The target is the UPF0102 protein ET996_03845 from Actinomycetes, or possibly one domain of it. Its site consists of a helix, the strand that follows it and nearby loops.

Target sequence: MCARRWQMTHGVSDRRETGVSGEDIAAVHLARRGWLIVARNWRCRSGEIDIIARDPDGVLVVVEVKTRRGLGFGDPLESLTYAKVRRLKGLAMEWVRSQEDAVGPVRLDAIGVLLDADAAPRLRHVRNLEQP

Starting design, a helical minibinder of 94 residues: MSEIEEYVELMSLPPEEFFEKAKEKLPSELAEELVKAYEEAKKNPNDEESALELAAAYFKNFPKLAEASKLDPDIMRHLFLYVLHLAFKEEEKQ

Structure prediction before any mutation:
């Protein structure tokens, strides 16, 4: 079902010819801040989790990444609705159930990434989607 | 053992052991790139925009290096992320 220490899926490798993904940028942002990336693109029958990581305090966090390319004014996280947060919670619980050892509580975060060919990527990290 | 399992064990090692094992398991060019990423990450801890630009360059470059060495590019991406994690932890101790 899934690996014990860290997990890999097809998502990132399917996109490597098209350049660096917003998920890559988000993962780097987290790692440079001391987060340990546990898994990327974890899949189950219900869907996919973009990033699972431990924050610097050791808390397990499921991170949804939304990417937008180009000069649009829209916030990538505008597409993140209550229904989608509930779905992400369900996926997080699926992952928790798949772990052989008991894991602590899981927090839900989102990262919006703006990719522009002419500028550095811009990133916004929203913590704890269930309790703003 | 599988290629993935071989590298999973590296991603729990402290820095000294990690780089020693990486030099044993990886082509020297790839191991050198991980060392360079580690040293660069330690130099620029507070400039988020520059750090993201550097990371983008590394992720563009690593698949090409891995492909030339017949290594799964996703493994190199995870090793790079672990190196960034290690660089942060080392800086925090100081």
């Amino acid at each position: 079902m899934c690996a014990r220490r860290w997990q890999m899926t097809h998502g990132v490798s399917d996109r490597r010819e098209t350049g660096v993904s917003g998920e890559d940028i988000a993962a780097v942002h987290l790692a440079r801040r001391g987060w340990l990336i546990v898994a990327r693109n974890w899949r189950c029958r219900s869907g996919e989790i973009d990033i699972i990581a431990r924050d610097p305090d050791g808390v397990l966090v499921v991170v949804e990444v939304k990417t937008r390319r180009g000069l649009g004014f829209g916030d990538p996280l505008e597409s993140l609705t209550y229904a989608k947060v509930r779905r992400l919670k369900g996926l997080a619980m699926e992952w928790v159930r798949s772990q052989e050892d008991a894991v602590g509580p899981v927090r839900l975060d989102a990262i919006g990434v703006l990719l522009d060919a002419d500028a550095a990527p811009r990133l916004r990290h929203v913590r704890n989607l269930e309790q703003p | 053992m599988s290629e993935i399992e071989e590298y999973v064990e590296l991603m729990s090692l402290p820095p000294e052991e990690f780089f020693e094992k990486a030099k044993e398991k990886l082509p020297s060019e790839l191991a050198e790139e991980l060392v360079k990423a580690y040293e660069e990450a330690k130099k620029n801890p507070n400039d988020e925009e520059s750090a993201l630009e550097l990371a983008a360059a590394y992720f563009k470059n690593f698949p090409k290096l891995a492909e030339a060495s017949k290594l799964d590019p996703d493994i190199m991406r995870h090793l790079f992320l672990y190196v960034l994690h290690l660089a942060f932890k080392e800086e925090e101790k100081q």

The binder starts with helices 4 and 5 against the target's helix (D24 to R33), turn (G34, W35) and strand (L36, I37). All structures here are predicted, and every outcome is computed from their interfaces rather than measured. Each variant adds binder substitutions to the best design so far, called the reference, and is compared with it.

## Variant 1: E53L, K60R, H78R

Binder H78 rests against target W6, while binder E53 and K60 have no stable target contacts. The combination is predicted to be very harmful, leaving no reliable binding pose. Arginine may fit poorly beside the tryptophan, but its effect cannot be separated from the other substitutions.

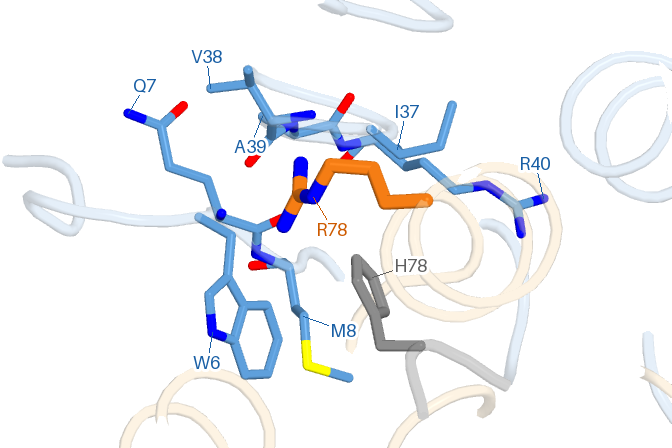
H78R overlaid on the reference pose near target W6, M8 and I37, with the old side chain gray, the new one orange and target residues blue. Throughout, dashed lines are the polar contacts of just the one model drawn; the text goes by what most predictions agree on, which may be fewer bonds.

## Variant 2: N44W, A55V, F88M

Binder N44 makes a backbone hydrogen bond to target R32, A55 meets target V28, and F88 covers target R32, R33 and G34. Replacing them is predicted to be very harmful, and the binder cannot be placed with confidence. Crowding at position 55 or loss of the aromatic ring could contribute, though neither is isolated.

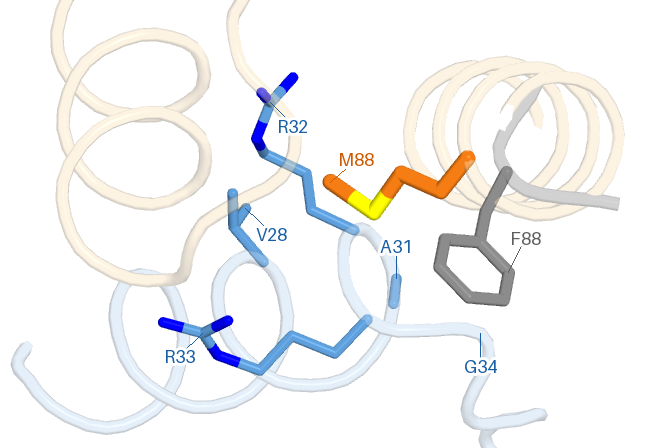
F88M overlaid on the reference pose, beside target R32, R33 and G34.

## Variant 3: E48A, A55K, L84K

Binder E48 forms a hydrogen bond with target H29 and a salt bridge with target R33. Binder A55 and L84 both contact target V28, and L84 also reaches target A31 and R32. The predicted effect is severely harmful, with no dependable pose. Burying lysines against a nonpolar patch is probably costly, although losing the glutamate may also matter.

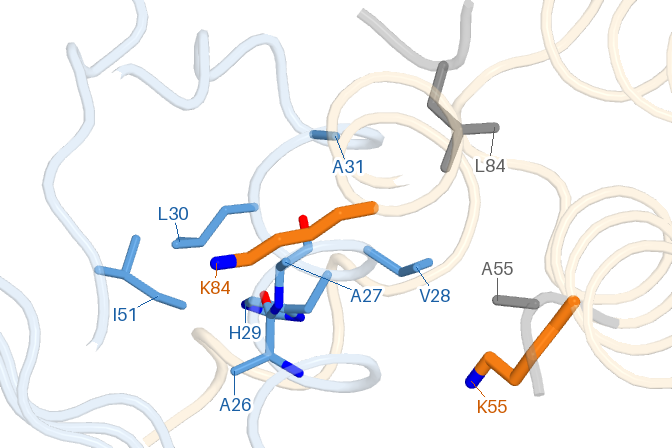
L84K and A55K overlaid on the reference pose, near target A27, V28 and A31.

## Variant 4: M11V, K60E, E92D

Binder M11, K60 and E92 lie in helices 1, 4 and 5, and none consistently touches the target. Together the substitutions are predicted to be helpful, and this variant becomes the reference. The new residues also lack steady contacts, so their interactions with the target do not explain the gain.

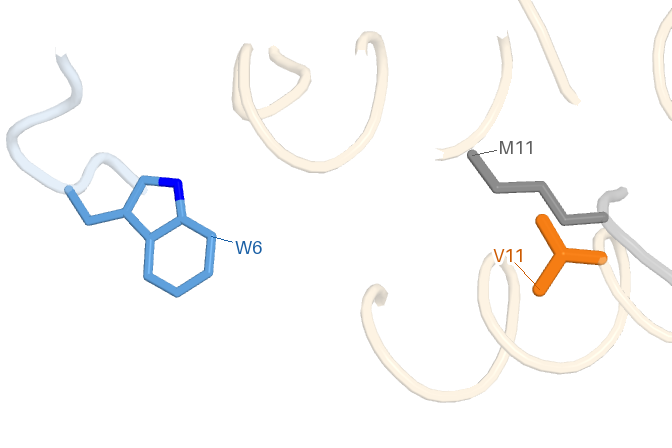
M11V shown with target W6.

## Variant 5: L52I

Binder L52, in helix 4, nestles against target I25, V28 and P121. Swapping it for its isomer is predicted to be harmful. The binder shifts, and I52 retains only target I25. Isoleucine branches closer to the backbone and probably cannot span this hydrophobic patch as leucine does.

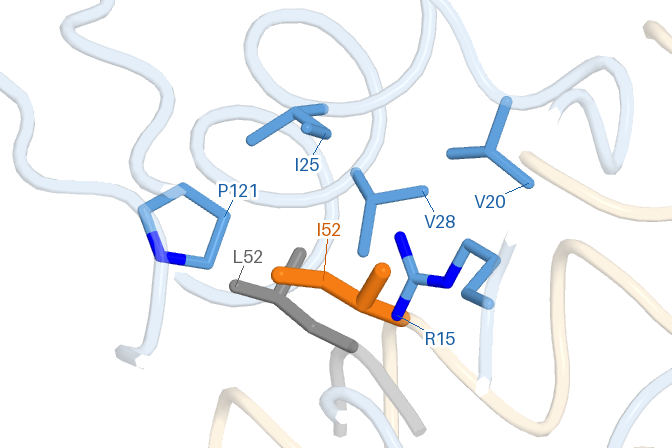
L52I among target I25, V28 and P121.

## Variant 6: A56I

Binder A56, a helical turn farther along, grazes target T18 and V20. Isoleucine here is predicted to be very harmful, and no convincing pose emerges. There may be too little room beside this target loop for a bulky, branched side chain.

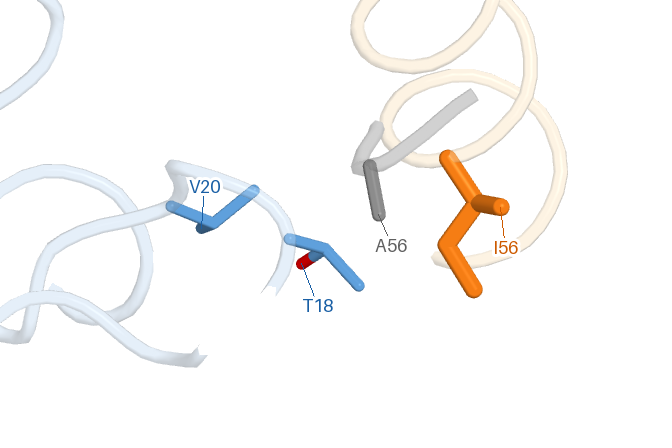
A56I overlaid on the reference pose, beside target T18 and V20.

## Variant 7: R77K

Binder R77, in helix 5, makes only glancing contact with target M8. Although lysine keeps the charge, it is predicted to be very harmful, leaving the binder's placement uncertain. So faint a contact does not explain so large a loss.

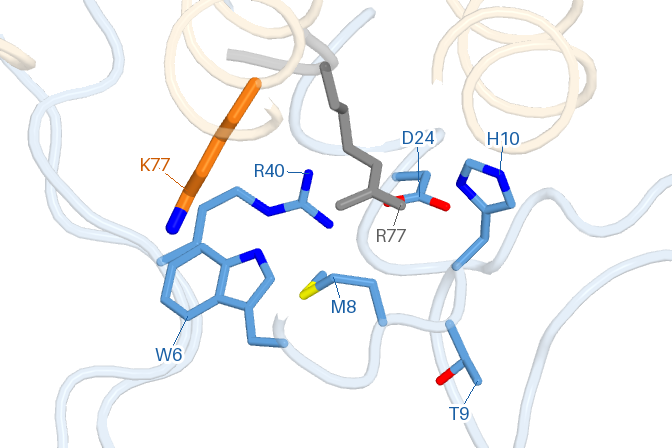
R77K overlaid on the reference pose, near target M8, D24 and R40.

## Variant 8: H85Q

Binder H85, in helix 5, hydrogen-bonds to the backbone of target G34 and W35 and lies against target W35 and L36. The substitution is predicted to be harmful. In a shifted pose, Q85 only brushes target W6, A31, W35 and L36. Binder E53 gains contact with target A120, but binder L81, Y82 and L84 lose target I37, L36 and A31, respectively. Glutamine can form hydrogen bonds, yet it apparently cannot replace a rigid ring that bonds and packs at once.

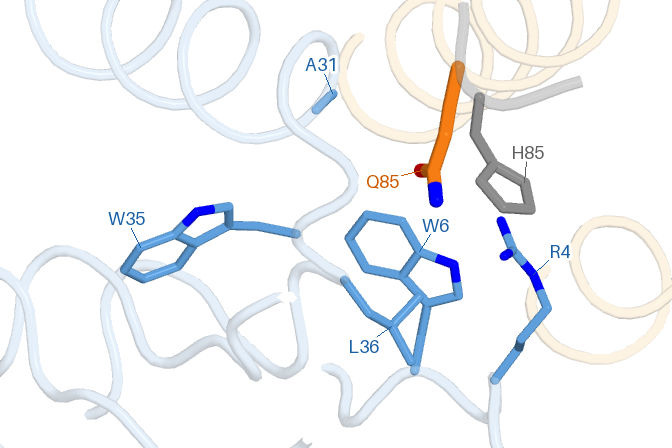
H85Q near target A31, W35 and L36, with the reference binder overlaid on the new pose.

## Variant 9: E48Y

Binder E48, in helix 4, hydrogen-bonds to target H29, leans on target R32 and pairs with the charge of target R33. Tyrosine is predicted to be very harmful and yields no trustworthy pose. This basic patch probably favors a carboxylate over a large neutral ring.

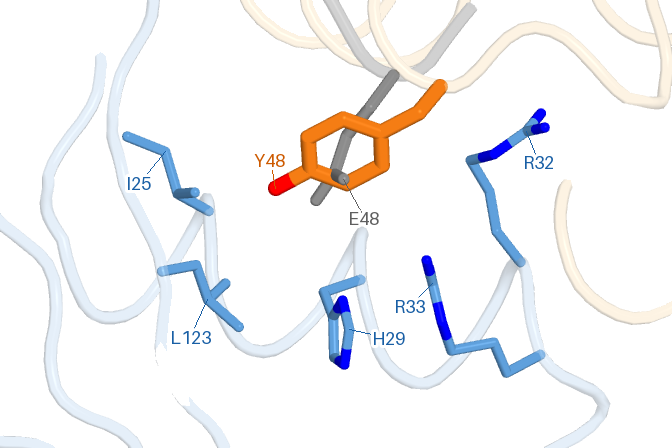
E48Y beside target H29, R32 and R33.

## Variant 10: P45L

Binder P45, in the loop before helix 4, makes a backbone hydrogen bond to target R32. The change to leucine is predicted to be harmful. That bond survives, but the pose moves and binder H85 stops packing against target W35. Proline's rigidity may help hold the loop in a shape that seats the binder well.

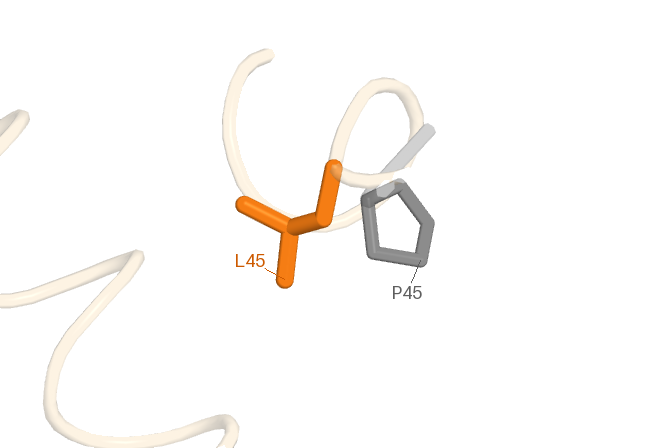
P45L with the reference binder overlaid on the new pose and no target residue near enough to draw.

## Variant 11: H78F

In the current reference, binder H78 in helix 5 sits against target I37. Phenylalanine is predicted to be very harmful. F78 meets target M8 instead, and the repositioned binder loses the packing of L52, L84 and H85 against target I25, A31 and W35, respectively. The more hydrophobic ring may favor a different partner at the expense of the central interface.

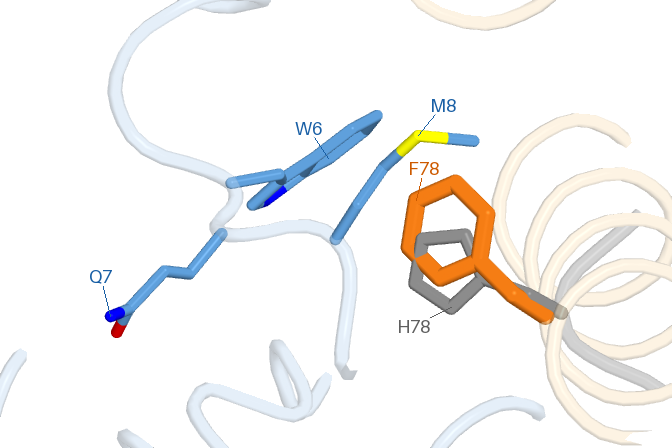
H78F near target W6, Q7 and M8, with the reference binder overlaid on the new pose.

## Variant 12: P63G

Binder P63, in helix 4, has no lasting contact with the target. Glycine is predicted to be helpful and joins M11V, K60E and E92D in the new reference. G63 makes no steady contact either, while the pose adjusts and binder E48 no longer packs against target R32. Removing proline may relax the helix, but the contacts offer no clear explanation.

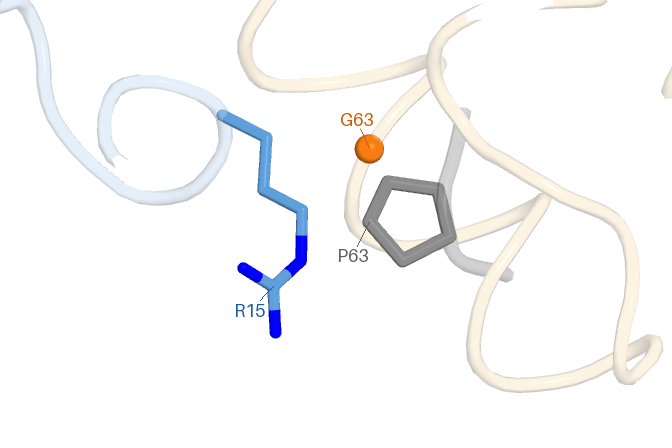
P63G shown with target R15.

## Variant 13: E67K, R77K, H85Q

Binder E67 and R77 have no stable target partners in this reference, whereas H85 still engages target G34, W35 and L36. This set is predicted to be harmful. The pose shifts: binder K67 meets target T18, K77 bonds to the backbone of target G19 and forms a salt bridge with target D24, and F88 gains target A31. However, Q85 merely skims the target, and binder L81, Y82 and L84 lose the same contacts as in variant 8. The gains seem not to offset weaker packing along helix 5.

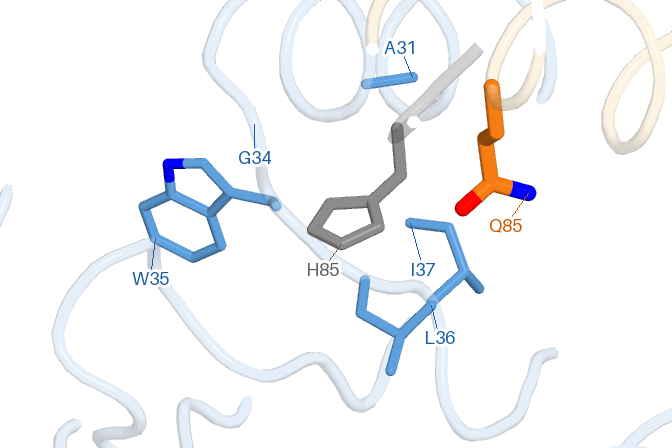
H85Q beside target G34, W35, L36 and I37.

## Variant 14: V8K, N46P, H85Q

Binder V8 has no steady target contact, N46 lightly touches target R32, and H85 holds the target's turn. In combination, the substitutions are predicted to be harmful. The binder moves, and Q85 bonds to the backbone of target I37. Binder N44 and E48 gain polar contacts with target R32, as does binder R77 with target G19. Meanwhile, binder L81 loses target V28 and I37, and Y82 loses target L36. Every variant containing H85Q loses strand packing, which suggests that histidine helps position helix 5.

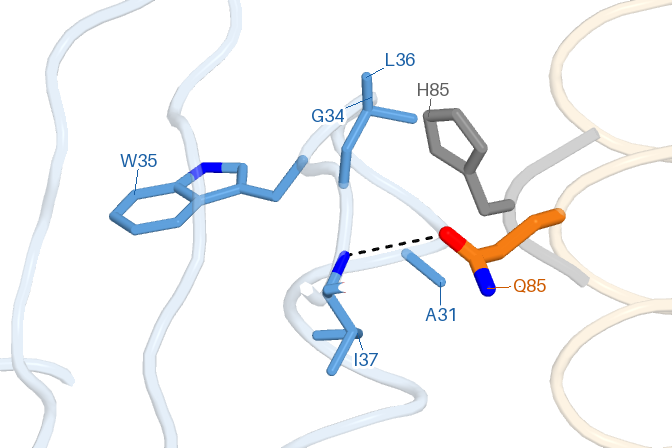
H85Q shown with target A31, G34, W35, L36 and I37.

## Variant 15: A55D

The methyl group of binder A55 faces target V28. Aspartate is predicted to be very harmful, and no credible pose remains. Burying a charge against valine is probably unfavorable. Valine and lysine at this position also appeared in poorly performing combinations, consistent with a need for small size as well.

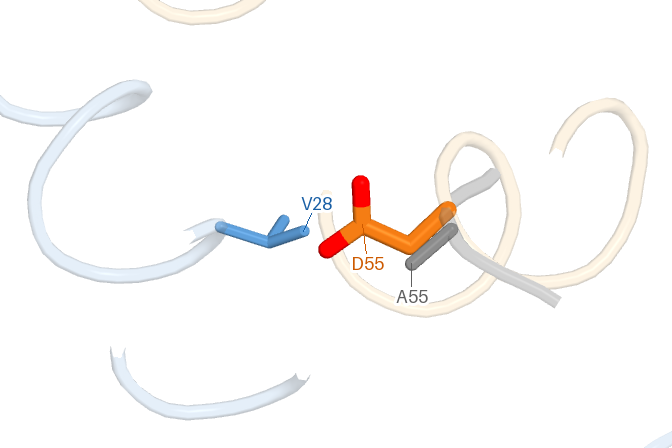
A55D overlaid on the reference pose, beside target V28.

## Variant 16: R77K

Binder R77, which has no persistent target contact now that the reference carries G63, is again replaced alone. The substitution is predicted to be very harmful, with no well-defined pose. The contacts leave this unexplained. Lysine does form interactions in variant 13, so its effect may depend on the accompanying substitutions.

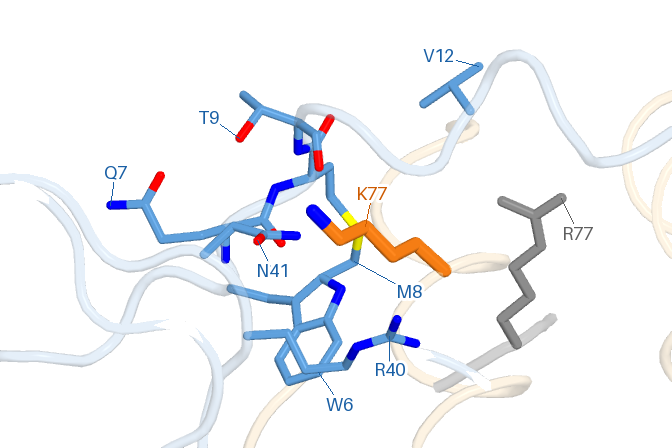
R77K overlaid on the reference pose, near target W6, M8 and R40.

## The final design

The best design is variant 12, carrying M11V, K60E, P63G and E92D. It is predicted to bind far better than the starting design, and its interface is modelled with confidence.

Final sequence: MSEIEEYVELVSLPPEEFFEKAKEKLPSELAEELVKAYEEAKKNPNDEESALELAAAYFENFGKLAEASKLDPDIMRHLFLYVLHLAFKEEDKQ

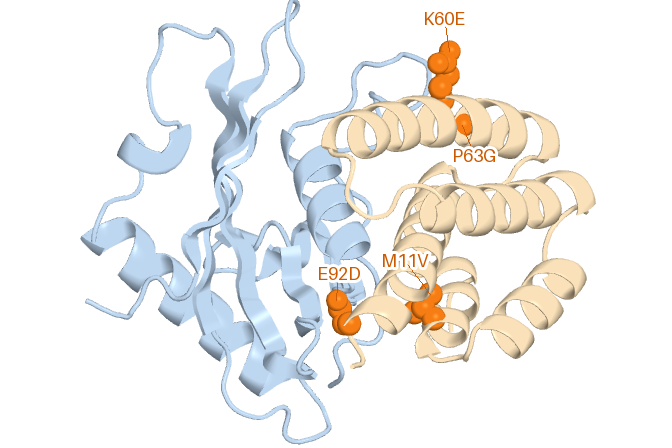
The whole final complex, with the target pale blue, the binder pale orange and side chains that differ from the start as orange spheres.

## What this target wants from a binder

The predictions favor a closely fitted nonpolar face over the target's helix, centered on target V28. On binder helix 4, this means leucine at 52 against target I25 and small residues at 55 and 56. Binder F59, L81 and L84 also surround target V28, while L81 and Y82 reach target I37 and L36 on the strand. Binder A51 and F88 pack against target R32. The roles of A51, F59, L81, Y82, L84 and F88 rest mainly on modelled contacts, since none is substituted alone.

Around that core, the predictions favor histidine at binder position 85 for the backbone of target G34 and W35, histidine at 78 and arginine at 77. They also favor proline at 45, in the binder loop that hydrogen-bonds to target R32. Glutamate is preferred to tyrosine at binder position 48, although its early contacts are not among those of the final interface.

Changes to avoid are charge or bulk at the closely packed alanines and even conservative swaps such as L52I or R77K. New polar contacts do not appear to compensate for lost strand packing. Both predicted improvements come from positions without steady target contacts, and both leave the identities of the core interface residues unchanged.